Interface swaps in a nanobody against an ArsC family transcriptional regulator

The target was a bacterial ArsC family transcriptional regulator.

Target sequence: MKLYHYPKCSTCKQAIKFLRERGADAQLINIVEQTPSAQELEQMLAIYNGNIKKLFNTSGIQYRELAIKDRLPALSTQQAIELLVNNGMLIKRPFLLLGGNSQVKGAVGFKPEEWSELLV

Starting nanobody sequence: QVQLQESGGGLVQAGGSLRLSCAASGNISSFDYLGWYRQAPGKEREFVAGIGGSRTNYADSVKGRFTISRDNAKNTVYLQMNSLKPEDTAVYYCAAAILSRGLLYWGQGTQVTVSS

Predicted complex (target, then binder):
Amino acid sequence: MKLYHYPKCSTCKQAIKFLRERGADAQLINIVEQTPSAQELEQMLAIYNGNIKKLFNTSGIQYRELAIKDRLPALSTQQAIELLVNNGMLIKRPFLLLGGNSQVKGAVGFKPEEWSELLV
Amino acid sequence: QVQLQESGGGLVQAGGSLRLSCAASGNISSFDYLGWYRQAPGKEREFVAGIGGSRTNYADSVKGRFTISRDNAKNTVYLQMNSLKPEDTAVYYCAAAILSRGLLYWGQGTQVTVSS
């Protein structure tokens, strides 16, 4: 189980506490120091039915300053993944992946009810 | 360093056409994204049109009237502006991005004035 997080993010802190309280063994990764791989981003994209915008931190300063809203419709999926791999602050966090190759599960953004269902 | 230079602005009567160009200079590889933005006096800069590979995106206010295109070999983007309206009067800015750098580069702007 991997949790990509940002240490100063309050929802990330809540997610870490949630996992700890349930005895979940998660590798904690600072999303700014190490982004999810292209494969991990593709797995998350599949979880969200190809909706690439779900993977972006749309409320973030970099999202606005880099004009991502305007650029995203003109980018292919591969280009959008490359953008996320190279810019960890653009990635929606916390970013949780769990399960094996045959059944990858995960979510972006912390919602306790949804995350409770993922851990079952 | 990336430098962008717009050209082709000017004065045109309503209903007329202009073609803007934006060329890159300096130490640059190919851009993965190029766009046009505009700013009228007293207003915020707004999106006009953008192009990635072969995909394009337009602001609703210019759809059907403006066409963005690029020449990848020259790292140049064009904006063909048809059926111009006084509301299109603004300084037009070129913007460019390289996906691996996480930066957005801006040009100096070119004035477009549409007289009624």

All structures and binding outcomes here are predictions from models of the interface, not measurements.

1. The L104Y swap, in the nanobody's CDR3 loop, was predicted to be strongly detrimental relative to the starting design. Leucine had packed against target L66, whereas the tyrosine candidate could not be placed reliably on the target. The larger, more polar ring may have fitted poorly at this hydrophobic contact. The starting design remained the best design so far.

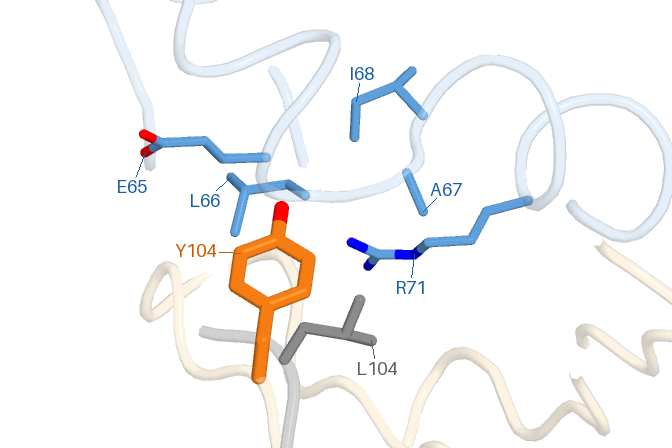
L104Y overlaid on the earlier pose near target L66, A67 and R71, with the old side chain in gray, the new one in orange and target residues in blue. The close-ups each come from a single predicted structure, whose polar contacts are dashed; only those that persist from model to model count as bonds in the text.

2. The D32N/Y33E/N57M candidate was predicted to bind far less tightly than the best design so far. In CDR1, D32 had grazed target L75 and Q79, and Y33 had rested against target R71 and A74. In CDR2, N57 had hydrogen-bonded to the backbone of target D70 and packed against target P73. The candidate gave no dependable complex. Losing the aromatic ring or the hydrogen-bonding amide could have been responsible, but the effects were not separable.

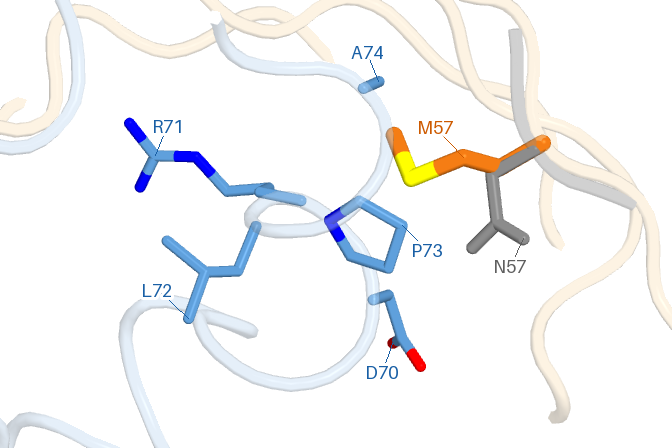
N57M overlaid on the earlier pose near target D70, P73 and A74.

3. After G52V/R55F/G102R, predicted binding fell sharply. R55 in CDR2 had lain against target A74 and L75 and hydrogen-bonded to the L75 backbone. The glycines had made only glancing contacts, G52 in CDR2 with target A74 and G102 in CDR3 with target L66 and N87. The new binding mode was uncertain. A phenylalanine side chain cannot make arginine's hydrogen bond, and replacing either glycine may have crowded its loop.

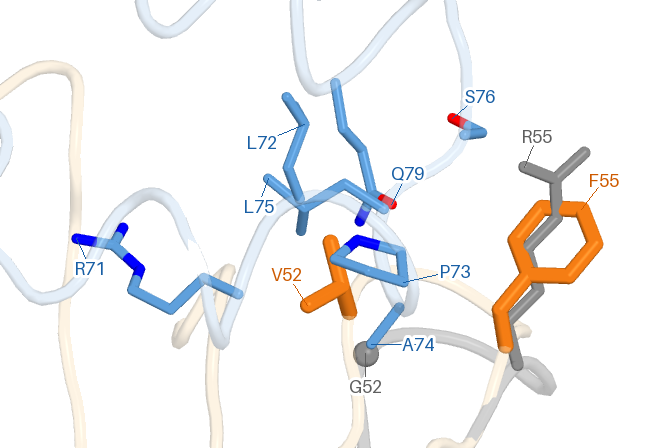
R55F and G52V overlaid on the earlier pose near target P73, A74 and L75.

4. For R55F/N57S/S100T, the computed binding outlook was strongly negative. The swaps replaced both CDR2 side chains that had bonded to the target backbone, R55 at target L75 and N57 at target D70. S100 in CDR3 had only brushed target E82 and N86. No reliable arrangement emerged, plausibly because phenylalanine lacks a side-chain donor and serine has less reach than asparagine.

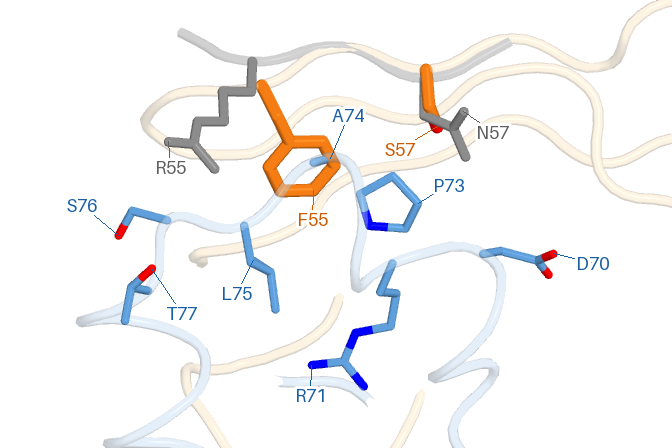
R55F and N57S overlaid on the earlier pose near target D70, P73 and L75.

5. The G52R candidate looked like a large step backward in the predictions. Glycine had sat just within reach of target A74, and with arginine there the nanobody had no well-defined position on the target. As the only swap, it suggested that this part of CDR2 needed glycine's small size or backbone freedom.

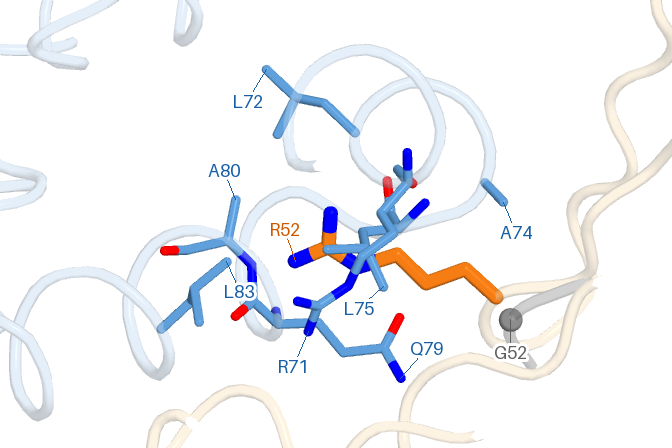
G52R overlaid on the earlier pose near target A74, L75 and Q79.

6. Relative to the best design so far, L103E was predicted to bind about equally well. This CDR3 position made only marginal contact with target L66, whether it held leucine or glutamate. The side chain was probably exposed enough to accept a charge without gaining anything from it. The swap was not kept.

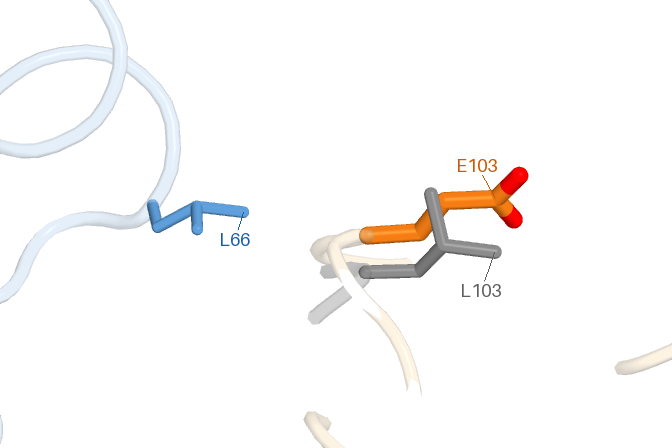
L103E beside target L66.

7. The Y33L/R55Y/G102A candidate was computed to be markedly worse. It gave up the Y33 ring that had packed against target R71 and A74, and the R55 side chain that had bonded to the backbone of target L75. It also added a methyl group near target L66 and N87. The new contacts could not be established, although the loss was consistent with a need for an aromatic residue at nanobody position 33 or arginine at 55.

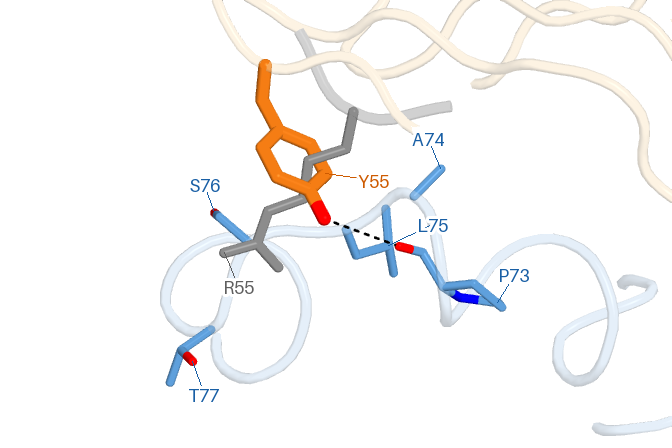
R55Y near target P73, A74 and L75.

8. The complex between the target and the D32P/Y33W/L104A candidate was predicted to be tighter than that of the best design so far. W33 packed against target R71 and L75, where tyrosine had met R71 and A74. P32 kept the light contacts with target L75 and Q79, while A104 gave up the packing against target L66. Elsewhere, nanobody A97 now lay against target R71, and the backbones of I98 and L99 hydrogen-bonded to that arginine, although nanobody R55 lost its packing with target L75. The broader indole, stiffer proline and smaller alanine may together have let the loops settle around target R71. None was tested alone, and all three swaps were carried forward.

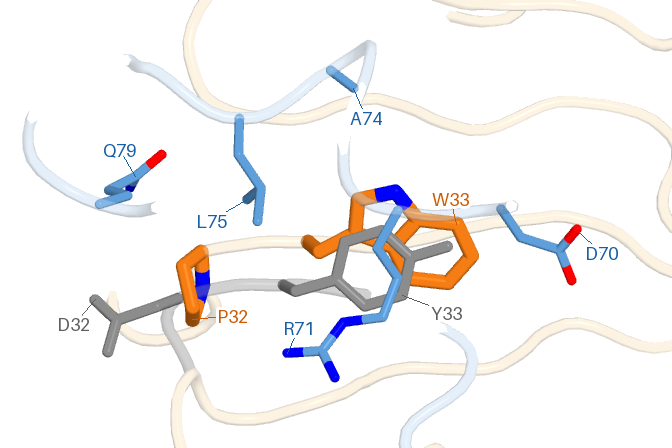
Y33W and D32P near target R71, A74, L75 and Q79.

9. Modelled binding after P32D/W33Y/A104V was greatly reduced from that of the new best design so far. This candidate amounted to the starting nanobody with valine at position 104, and it had no trustworthy pose. Removing the indole from target R71 and L75 was one plausible cause. P32 had made only light contacts and A104 no persistent ones, but either could have mattered through loop shape.

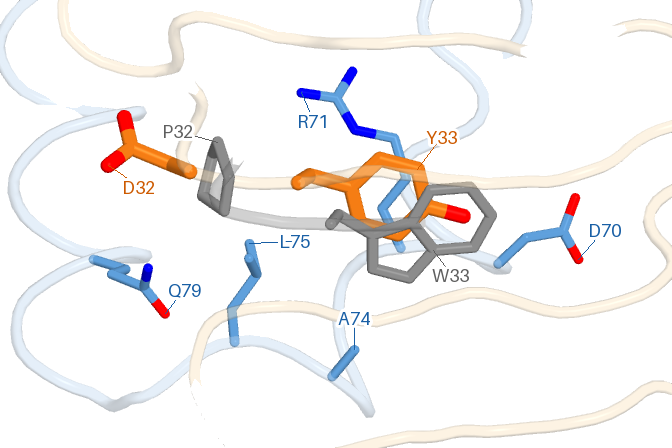
W33Y and P32D near target R71, L75 and Q79.

10. The predicted outlook for N57Y/I98P/L103D was very poor. N57 had bonded to the backbone of target D70, the I98 backbone in CDR3 had bonded to target R71, and L103 by now rested against target A67. The candidate could not be positioned with confidence. Tyrosine may have been too bulky, proline may have distorted CDR3, and aspartate would have put a charge at a nonpolar contact.

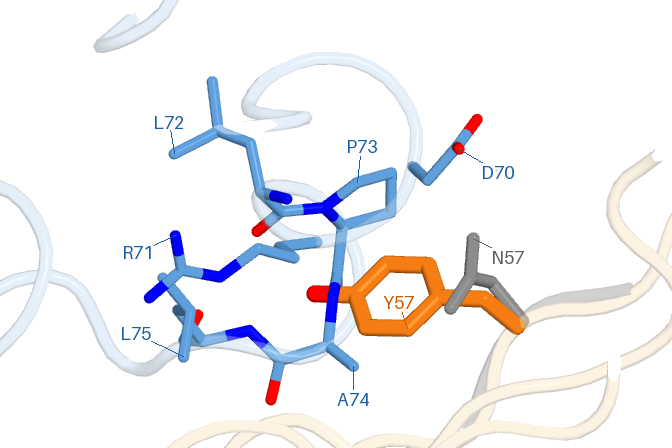
N57Y overlaid on the earlier pose near target D70, P73 and A74.

11. In the predictions, I98Y looked like an improvement. Tyrosine kept the backbone hydrogen bond that isoleucine had made to target R71 and added no target contact, while nanobody A97 ceased to pack against that arginine. The contacts therefore did not explain the gain. I98Y was carried forward with D32P/Y33W/L104A.

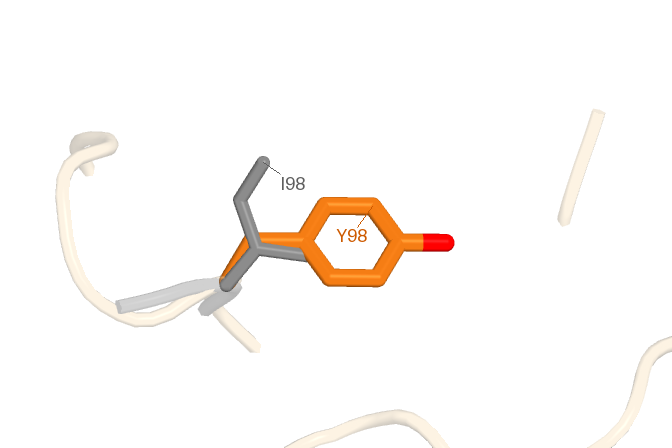
I98Y, with no target residue close enough to be drawn.

12. Compared with the best design so far, W33Y/N57S/L103E was expected to bind far worse. The swaps shrank the ring lying against target R71 and L75, shortened the side chain bonded to the backbone of target D70, and placed a charge where leucine had met target A67. No dependable complex resulted. L103E had been neutral in the starting design, but leucine had not packed against target A67 there, so that tolerance may not have carried over.

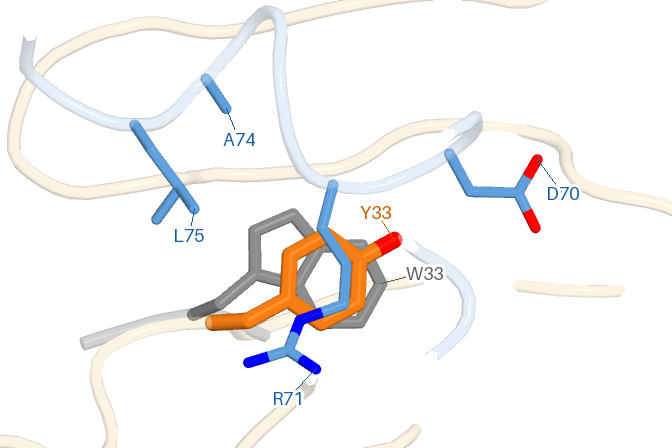
W33Y overlaid on the earlier pose near target R71, A74 and L75.

13. The computed verdict on G50A/N57G/Y98V was strongly unfavorable. G57 lost asparagine's bond to the backbone of target D70 and only skimmed target P73 and A74. A50 in CDR2 lightly touched target D70 as well as A74, and V98 kept the backbone bond to target R71. Nanobody W33 gained a hydrogen bond to the backbone of target R71, evidently without offsetting the cost. Loss of the N57 contacts was the simplest explanation, though the other swaps could have contributed.

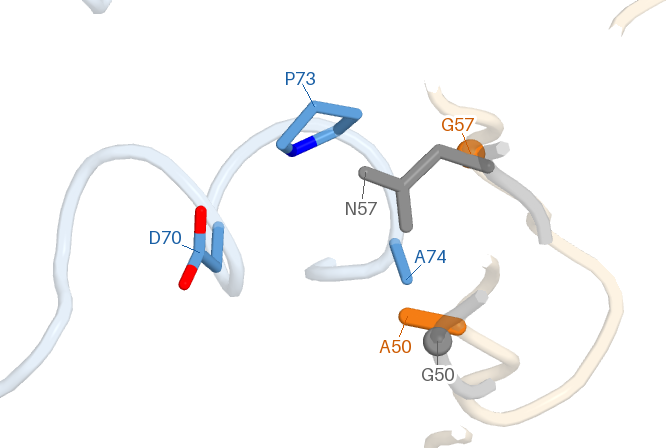
N57G and G50A near target D70, P73 and A74.

14. With G52T, predicted binding dropped steeply. Threonine packed against target A74 and hydrogen-bonded to its backbone, where glycine had hardly made contact, but nanobody W33 lost its packing against target L75. The added side chain may have gained local contacts at the expense of a more valuable one. A shortage of room here would also fit the earlier arginine and valine candidates.

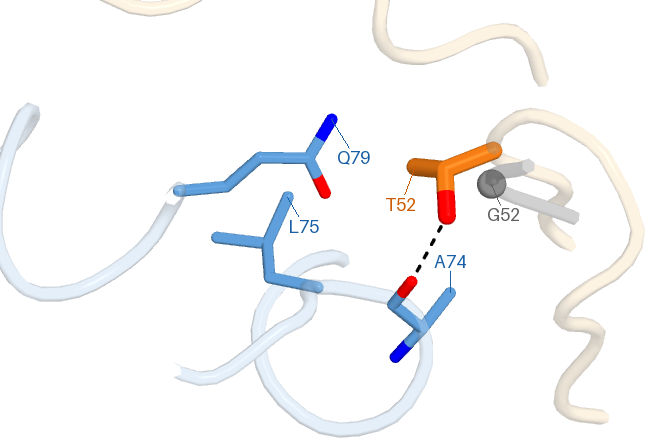
G52T near target A74, L75 and Q79.

15. For G50I/L99E/R101D, the modelled outlook was decidedly negative. L99 in CDR3 had nestled among target L75, Q79, E82 and L83, and the backbones of both L99 and R101 had bonded to target R71. G50 had just reached target A74. The candidate's placement was unresolved. Glutamate probably suited neither the target's two leucines nor its acidic E82, while the charge reversal at nanobody position 101 and the bulk at 50 may have added to the loss.

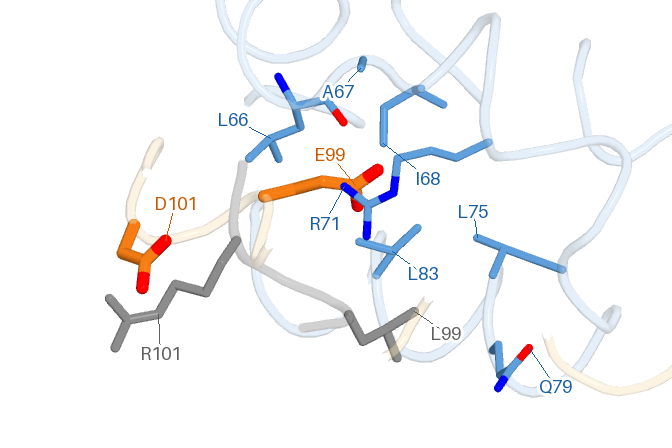
L99E and R101D overlaid on the earlier pose near target R71, L75, Q79 and L83.

16. Relative to the best design so far, Y98G/S100K/G102S was predicted to bind worse. K100 packed against target N86 and S102 against target L66, both firmer contacts than before, and G98 kept its backbone bond to target R71. However, nanobody L99 and R101 lost their backbone bonds to that arginine, and L103 no longer packed against target A67. The swaps may have reshaped CDR3, trading central contacts for peripheral ones. They were not kept.

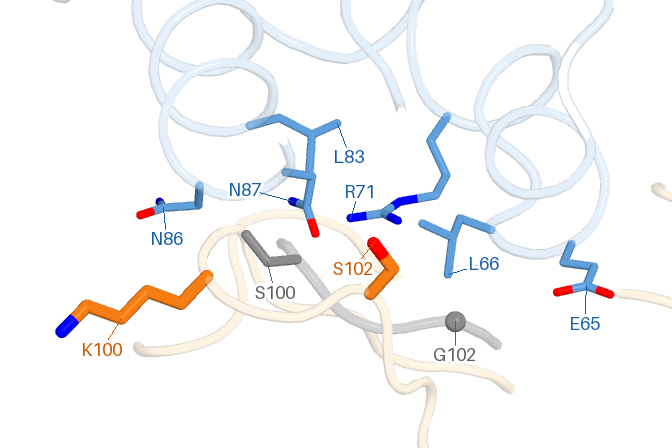
S100K and G102S near target L66, R71 and N86.

The best design overall was candidate 11, which carried D32P/Y33W/I98Y/L104A. It had a confidently modelled interface and was predicted to bind far better than the starting nanobody.

Final nanobody sequence: QVQLQESGGGLVQAGGSLRLSCAASGNISSFPWLGWYRQAPGKEREFVAGIGGSRTNYADSVKGRFTISRDNAKNTVYLQMNSLKPEDTAVYYCAAAYLSRGLAYWGQGTQVTVSS

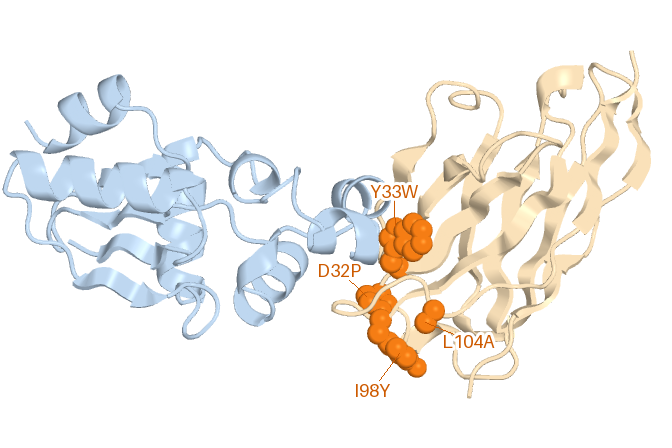
The whole final complex, with the target in pale blue, the nanobody in pale orange and the side chains changed by D32P/Y33W/I98Y/L104A as orange spheres.

The predictions favored a binder that surrounded target R71 and covered the neighboring nonpolar surface of this largely helical site. That meant a large aromatic residue, W33, against target R71 and L75, and a CDR3 whose backbone hydrogen-bonded to target R71 from positions 98, 99 and 101. Aliphatic side chains completed the packing, with L99 among target L75, Q79, E82 and L83, and L103 against target A67. Tyrosine was preferred to isoleucine at nanobody position 98 for reasons the contacts did not reveal, and P32, W33 and A104 were favored as a set.

In CDR2, the predictions favored polar side chains able to reach the target backbone, with R55 bonding to target P73 and L75, and N57 to target D70. Every candidate that replaced either fared far worse, although each also carried other swaps. The framework aromatics Y37 and F47 packed against target D70, with Y37 also hydrogen-bonding to it; neither was varied.

The clearest things to avoid in the nanobody were a side chain in place of G52 and tyrosine at position 104. Combined swaps also argued, less directly, against an acidic residue at position 99 and against gaining peripheral contacts at the cost of the backbone bonds to target R71.